The target is a glutaredoxin domain-containing protein from Blepharisma stoltei. Its site spans helices, loops and strands, with hydrophobic side chains set among lysines and acidic residues. The binder is a nanobody, numbered sequentially rather than by an antibody scheme. All structures and binding effects here are computed, and none has been measured.

Target: MGAYCCSSQEPTRDDFSIENEVKDSNVVVFSKPGCTDSLRAKTLLYSIDALPKVIEVNKRTYYLKEKLKLETKQESFPYVFIAGKFIGGYEELQNQINKGTIQKMLKDENNKQTQ

Starting nanobody: QVQLQESGGGLVQPGGSLRLSCAASGLISSLYSMGWFRQAPGKEREFVAMIRWRRGRADYADSVKGRFTISRDNGKNTVYLQMDSLKPEDTAVYYCAAESIFSPLGLGAGYFDSWGQGTQVTVSS

Modelled complex:
């Protein structure tokens, strides 16, 4: 019966909010175990000192993938959010890093001037 | 997902001022930015100003910098556009627009997924 252990380790859909997670951290990566592009995205972010909060999506939390796909129209992992904004997967992240966009977004968050 | 309601448009003389308001309701948790576009007769809809919801950073079109100020009410889901030193070329329908945290990154009208009905601003002597 391990109900207590299983219940506390498997949050319901109402307990987890993608919107809250991406608002609460400057760098969020939704990742799939064994996904090469998820690993590449994490490595790329680390290389610019942008330590990600990584949310691993597995069989028990697959509803997160369903919502991410519906909202972003992106089929494949990873789903990368910077400063609360969806960037894309690995290729989109790399492109925006090459343009300096990611670095500027993160600099704006760390050195935020008031409105 | 997000419903937008503009107000504050009207007729004003050149050099005058107007203040537009836009109230957001609905799925506010997915909101990334709100802003304003305008469309003059016979022209394409063009960006005016936007403000990021998370940190309040504002961006402006070159044609309005120094004359228009976008702001938000911290306690309400409302954005304001203060328009000073108005010129006849500012005459347009002004549309409030909102950008989702899930939509592609960009500033063109195609990157905004919620729109108000528009409010007319006419600058005429």
């Amino acid at each position: 019966m391990g109900a207590y252990c299983c219940s506390s380790q498997e949050p319901t859909r109402d307990d987890f909010s993608i919107e809250n997670e991406v608002k609460d951290s400057n760098v969020v990566v939704f990742s799939k175990p064994g996904c090469t592009d998820s690993l590449r995205a994490k490595t790329l972010l680390y290389s610019i000192d942008a330590l990600p909060k990584v949310i691993e999506v597995n069989k028990r939390t697959y509803y997160l993938k369903e919502k991410l796909k519906l909202e972003t129209k992106q089929e494949s992992f990873p789903y990368v959010f910077i400063a609360g904004k969806f960037i894309g997967g690995y290729e989109e992240l790399q492109n925006q890093i090459n343009k300096g966009t990611i670095q500027k977004m993160l600099k704006d968050e760390n050195n935020k001037q008031t409105q | 997902q997000v419903q937008l309601q503009e107000s504050g448009g009207g007729l004003v003389q050149p050099g005058g001022s107007l203040r537009l308001s836009c109230a957001a309701s609905g799925l506010i948790s997915s909101l990334y930015s709100m802003g304003w576009f305008r469309q003059a007769p016979g022209k394409e809809r063009e960006f005016v100003a936007m403000i990021r919801w998370r940190r309040g950073r504002a961006d402006y079109a070159d044609s309005v910098k120094g004359r228009f100020t976008i702001s938000r009410d911290n306690g309400k889901n409302t954005v304001y556009l203060q328009m000073d030193s108005l010129k006849p070329e500012d005459t347009a329908v002004y549309y409030c627009a909102a950008e989702s945290i899930f939509s592609p990154l960009g500033l063109g009208a195609g990157y905004f997924d919620s729109w108000g009905q528009g409010t007319q601003v006419t600058v005429s002597s």

At the outset, the nanobody's CDR3 lies against the target's Lys85 and Phe86, while arginines in CDR2 reach toward the target's Asp108 and Glu109.

The first variant changes the binder's Ile101 to Leu and Ser103 to Asn, both in CDR3. The predicted outcome is a large loss of affinity. Ile101 packs against the target's Glu19 and Gly84 and pairs its backbone with Phe86, while Ser103 hydrogen-bonds to Lys85. The variant finds no reliable pose, suggesting that this loop is sensitive to side-chain shape.

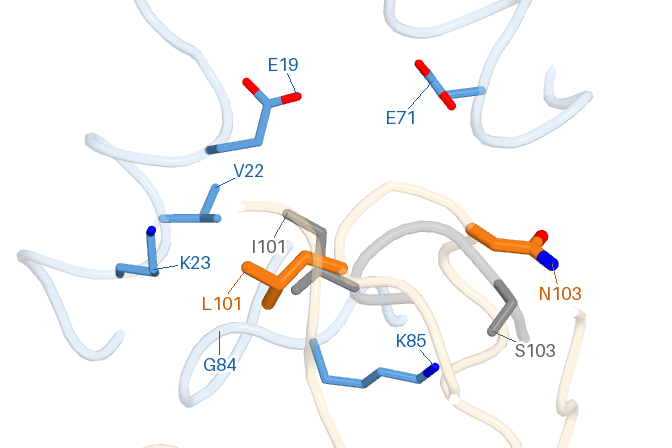
Ile101 to Leu and Ser103 to Asn, overlaid on the parent pose, with old side chains gray, new ones orange and target residues, including Glu19 and Lys85, blue. Throughout, dashed lines are the polar contacts of just the one model drawn; the discussion ignores those that don't recur across predictions.

With Phe102 to Val and Pro104 to Thr in CDR3, the binder is expected to bind far worse. Phe102 nestles among the target's Ile18, Glu19, Glu71, Thr72 and Phe81, whereas Pro104 only grazes Lys85. No convincing complex forms. Valine may underfill the pocket, or losing proline may loosen the loop.

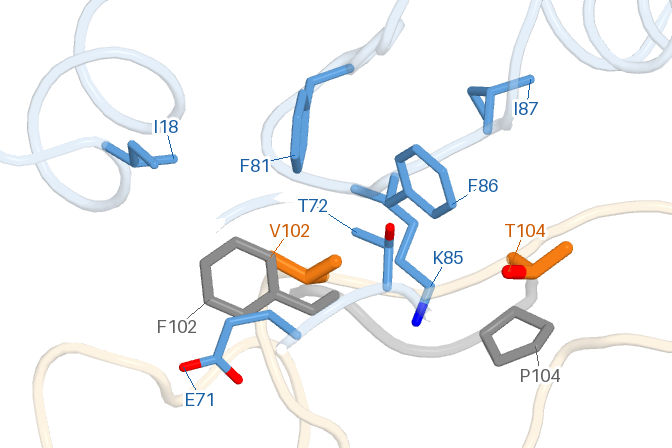
Phe102 to Val and Pro104 to Thr, overlaid on the parent pose near the target's Ile18, Phe81 and Lys85.

Changing CDR3's Ser100 to Gly and Phe102 to Ser gives a much poorer predicted binder than the parent sequence. Its placement is uncertain. Ser100 bonds to the target's Lys85 through its backbone, which glycine could still do, so I suspect the small polar serine replacing the ring.

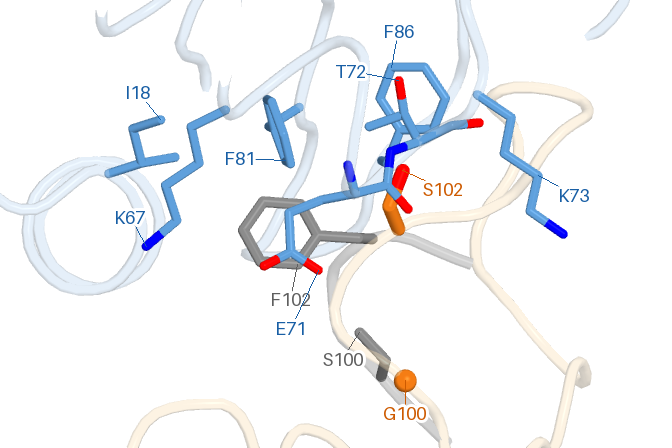
Ser100 to Gly and Phe102 to Ser, overlaid on the parent pose near the target's Ile18, Glu71 and Phe81.

For Arg54 to Ile in CDR2, the prediction is essentially no change in affinity. The arginine hydrogen-bonds to the target's Asn26 and the backbone of Lys23 and Ala83, and forms a salt bridge with Glu109. Isoleucine merely rests against Lys23. Those polar bonds may repay little more than the cost of shedding water. The parent sequence keeps Arg54.

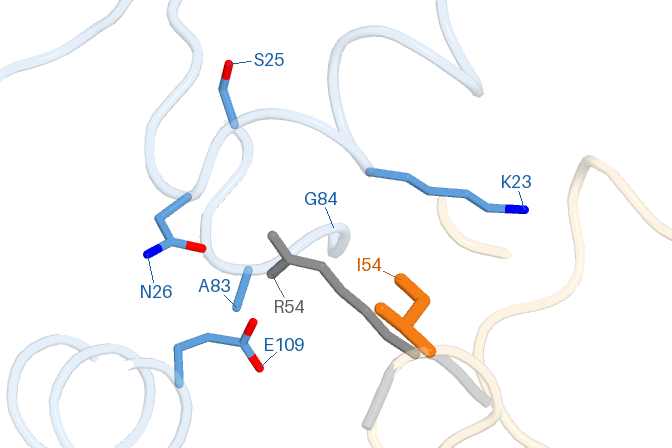
Arg54 to Ile, with the target's Lys23, Asn26, Ala83 and Glu109.

With Ser103 to Gly in CDR3, the binder is modelled to bind better. The side-chain hydrogen bond to the target's Lys85 disappears, but the backbone bond remains. Glycine perhaps lets the loop settle with less strain. This becomes the parent sequence.

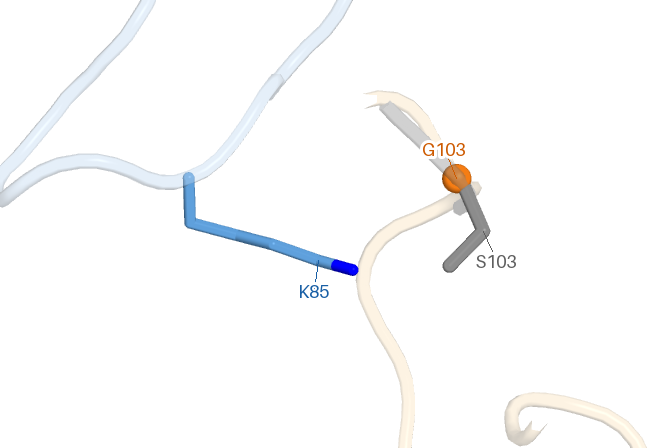
Ser103 to Gly beside the target's Lys85.

Ser29 to His in CDR1, together with Gly103 to Trp, makes a far poorer predicted binder than the new parent sequence. The original residues use their backbones to bond to the target's Lys23 and Lys85, respectively. The variant has no dependable pose. Tryptophan could crowd the loop, though histidine may contribute.

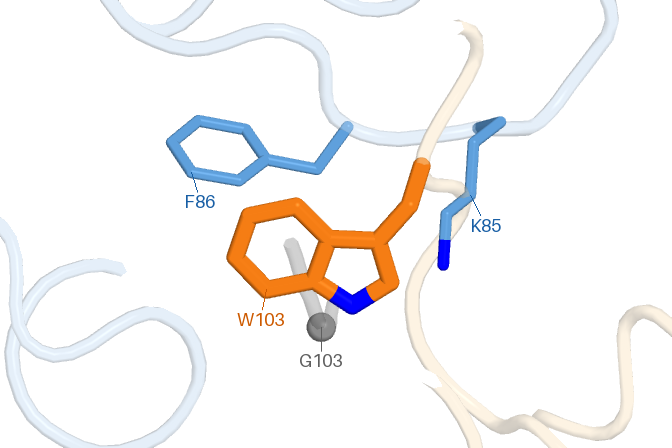
Gly103 to Trp, overlaid on the parent pose beside the target's Lys85 and Phe86.

Next come Tyr32 to Trp in CDR1 and Ile101 to Phe in CDR3. The computed outcome is a steep drop in affinity. Both original side chains lie against the target's Gly84, where the surface is essentially backbone. Larger rings may not fit there, and the complex cannot be placed confidently.

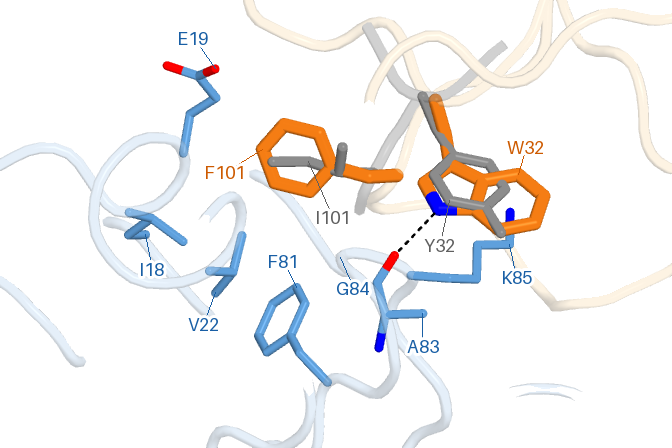
Tyr32 to Trp and Ile101 to Phe, with the target's Glu19, Gly84 and Lys85.

With Arg55 to Ile in CDR2 and Phe102 to Leu in CDR3, the binder is expected to bind much worse. Ile55 trades the salt bridge with the target's Glu109 for packing along Asp108, Glu109 and Lys112. Leu102 still reaches the target's Ile18, Glu71 and Phe81 but misses Glu19 and Thr72, and the binder's Ser29, Tyr32 and Glu99 also lose contacts. Incomplete filling of the pocket is a plausible cause, although the changes are not separated.

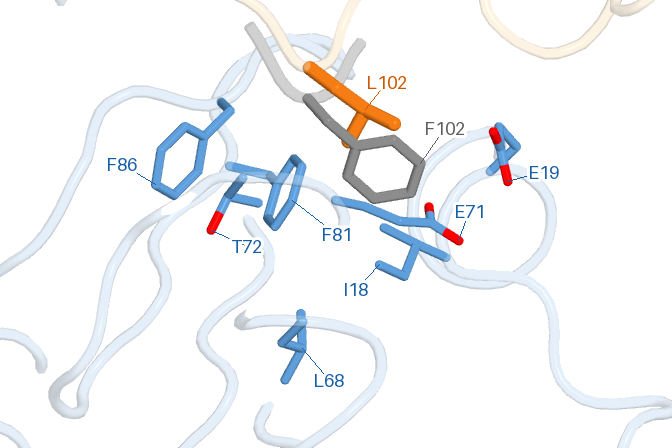
Phe102 to Leu among the target's Ile18, Glu19, Glu71, Thr72 and Phe81.

Arg55 to Glu and Arg57 to His, both in CDR2, leave predicted binding on par with the parent sequence. The salt bridges to the target's Glu109 and Asp108 go, and Glu55 sits near the like-charged Glu109. In return, Glu55 packs against the target's Lys112, Arg57's likely repulsion from Lys104 is removed, and the binder's Arg54 gains backbone partners at the target's Val22 and Ser25. These effects may cancel. Neither change is kept.

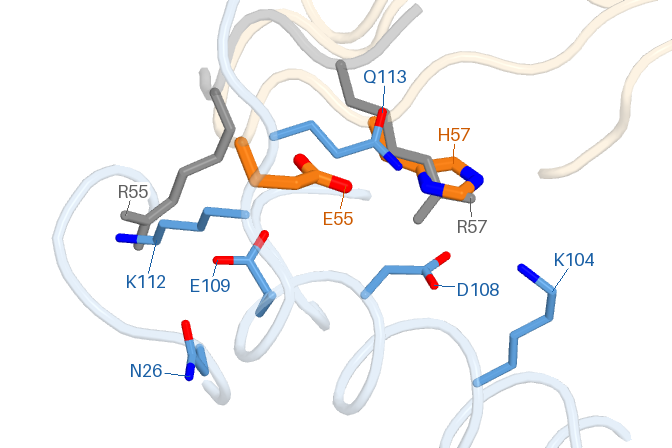
Arg55 to Glu and Arg57 to His, with the target's Lys104, Asp108, Glu109 and Lys112.

For Tyr32 to Arg in CDR1, the predicted outcome is a large loss of affinity. Arginine still packs on the target's Gly84 and Lys85 and adds a hydrogen bond to the Ala83 backbone. The binder's Ile101 gains packing, while its Arg54 loses the salt bridge to the target's Glu109. The contacts alone do not explain such a drop, but a positive charge beside Lys85 may be costly.

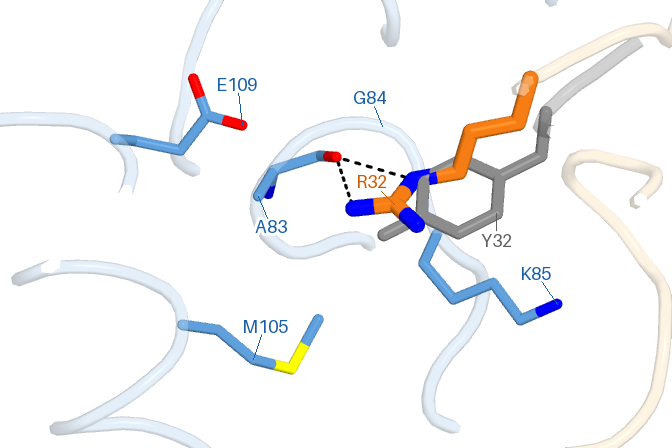
Tyr32 to Arg, with the target's Ala83, Gly84 and Lys85.

With Tyr32 to Lys in CDR1 and Arg55 to Lys in CDR2, the binder is modelled to bind far worse. No trustworthy pose emerges. Lys55 preserves the charge facing the target's Glu109, so suspicion falls on Lys32, which again replaces the ring beside the target's Lys85 with a cation.

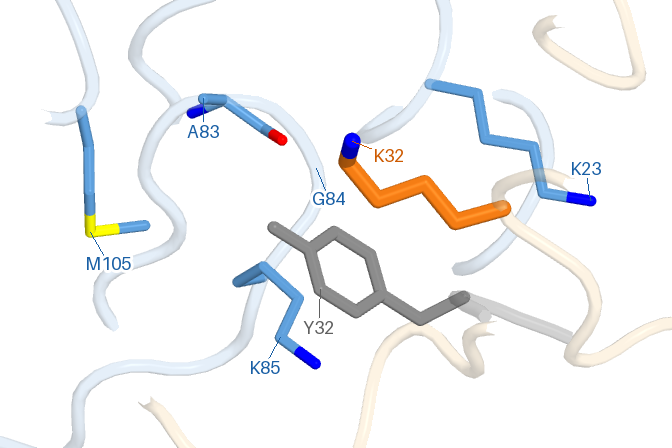
Tyr32 to Lys, with the target's Gly84, Lys85 and Met105.

Phe102 to Ser and Gly103 to Phe in CDR3 yield a much weaker predicted binder than the parent sequence. The ring moves one position along, to where glycine bonds to the target's Lys85, and no clear pose survives. Apparently it cannot serve the pocket by the target's Phe81 from there.

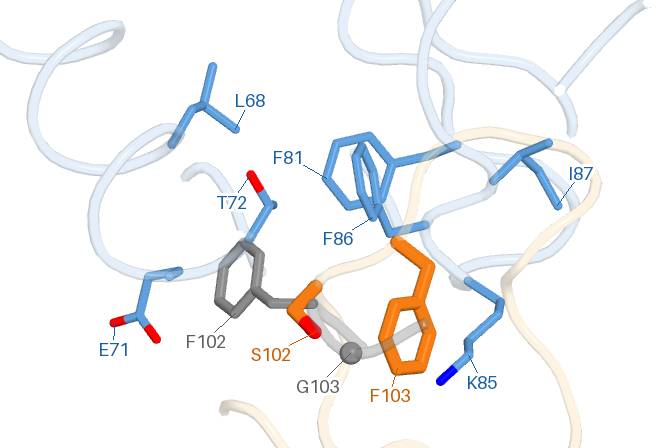
Phe102 to Ser and Gly103 to Phe, overlaid on the parent pose near the target's Phe81 and Lys85.

For Arg55 to Asn and Arg57 to Thr in CDR2, the prediction is a gain of affinity. Asn55 hydrogen-bonds to the target's Glu109, and Thr57 packs against Asp108 without bringing a positive charge near Lys104. The binder's Arg54 again reaches the target's Val22 and Ser25, while its Ser29, Tyr32 and Glu99 give up some contact. Short neutral side chains may suit this patch of mixed charge, avoiding the repulsion that Glu55 introduced. Both changes enter the parent sequence.

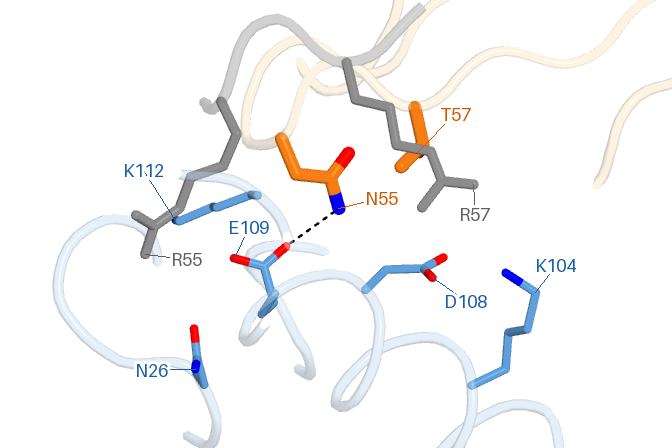
Arg55 to Asn and Arg57 to Thr, with the target's Lys104, Asp108 and Glu109.

With Thr57 to His in CDR2 and Ile101 to Tyr in CDR3, the binder is expected to bind far worse. It has no well-defined pose. His57 was tolerated earlier against the target's Asp108, with a different neighbour, so the likelier problem is a rigid ring where isoleucine fits against the target's Glu19 and Gly84.

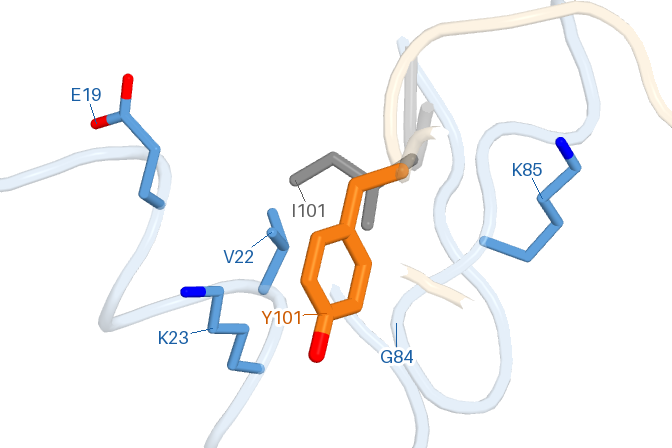
Ile101 to Tyr, with the target's Glu19, Val22 and Gly84.

Ser100 to Arg and Ile101 to Arg in CDR3 make a poorer predicted binder than the parent sequence. The backbone bonds to the target's Lys85 and Phe86 persist, and Arg100 adds a bond to the Glu71 backbone. However, Arg101 lacks isoleucine's packing, and the binder's Phe102 loses touch with the target's Thr72. Flexible arginines seem able to preserve the pose, but not its close fit.

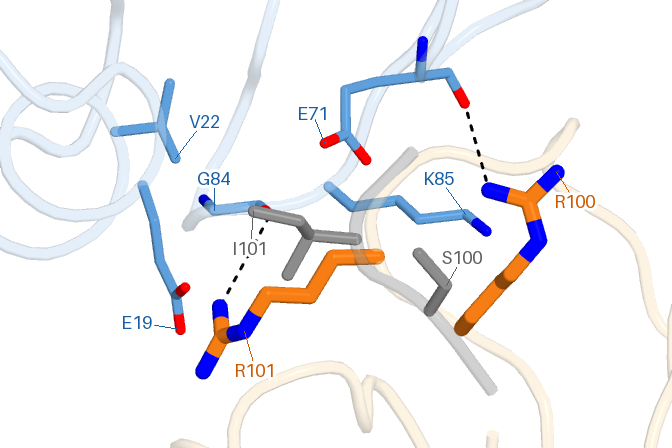
Ser100 to Arg and Ile101 to Arg, with the target's Glu19, Glu71 and Gly84.

For Trp53 to Leu in CDR2 and Asp113 to Ala in CDR3, the computed outcome is a gain of affinity. Neither position touches the target consistently, before or after, though the binder's Tyr32 regains its packing on the target's Gly84. Direct contacts offer little explanation, and the effect may come through loop conformation. Both changes are kept.

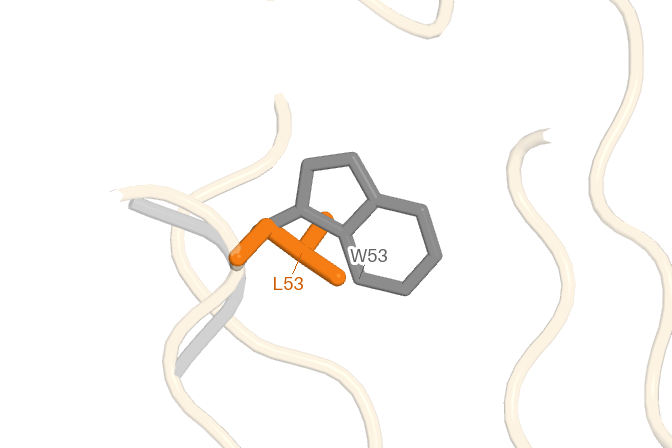
Trp53 to Leu, with no target residue close enough to draw.

That variant is the best overall, carrying Leu53, Asn55, Thr57, Gly103 and Ala113. It is predicted to bind far better than the starting nanobody, with a confidently modelled interface.

Final nanobody: QVQLQESGGGLVQPGGSLRLSCAASGLISSLYSMGWFRQAPGKEREFVAMIRLRNGTADYADSVKGRFTISRDNGKNTVYLQMDSLKPEDTAVYYCAAESIFGPLGLGAGYFASWGQGTQVTVSS

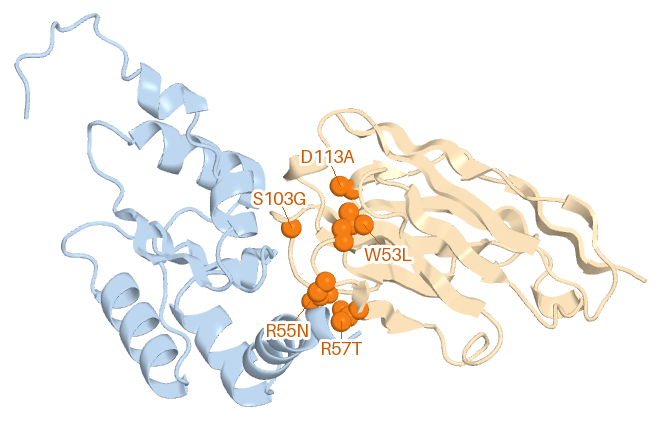
The final complex, with the target pale blue, the binder pale orange and side chains that differ from the start as orange spheres.

The predictions favor an interface centred on CDR3, whose backbone bonds to the target's Lys85 and Phe86, with the binder's Glu99 salt-bridged to Lys85 and its Leu105 against Ile87 and Met105. They favor phenylalanine at binder position 102, in the pocket by the target's Ile18 and Phe81, and isoleucine at 101, although replacements at both were only tried alongside other changes. Binder position 103 does best as glycine and 32 as tyrosine. In CDR2, they favor short, neutral polar residues at 55 and 57 as a pair, while 54 accepts either arginine or isoleucine. They argue against a positive charge at 32, bulky rings at 101 or 103, anything smaller at 102, and assuming that an extra hydrogen bond or salt bridge must help.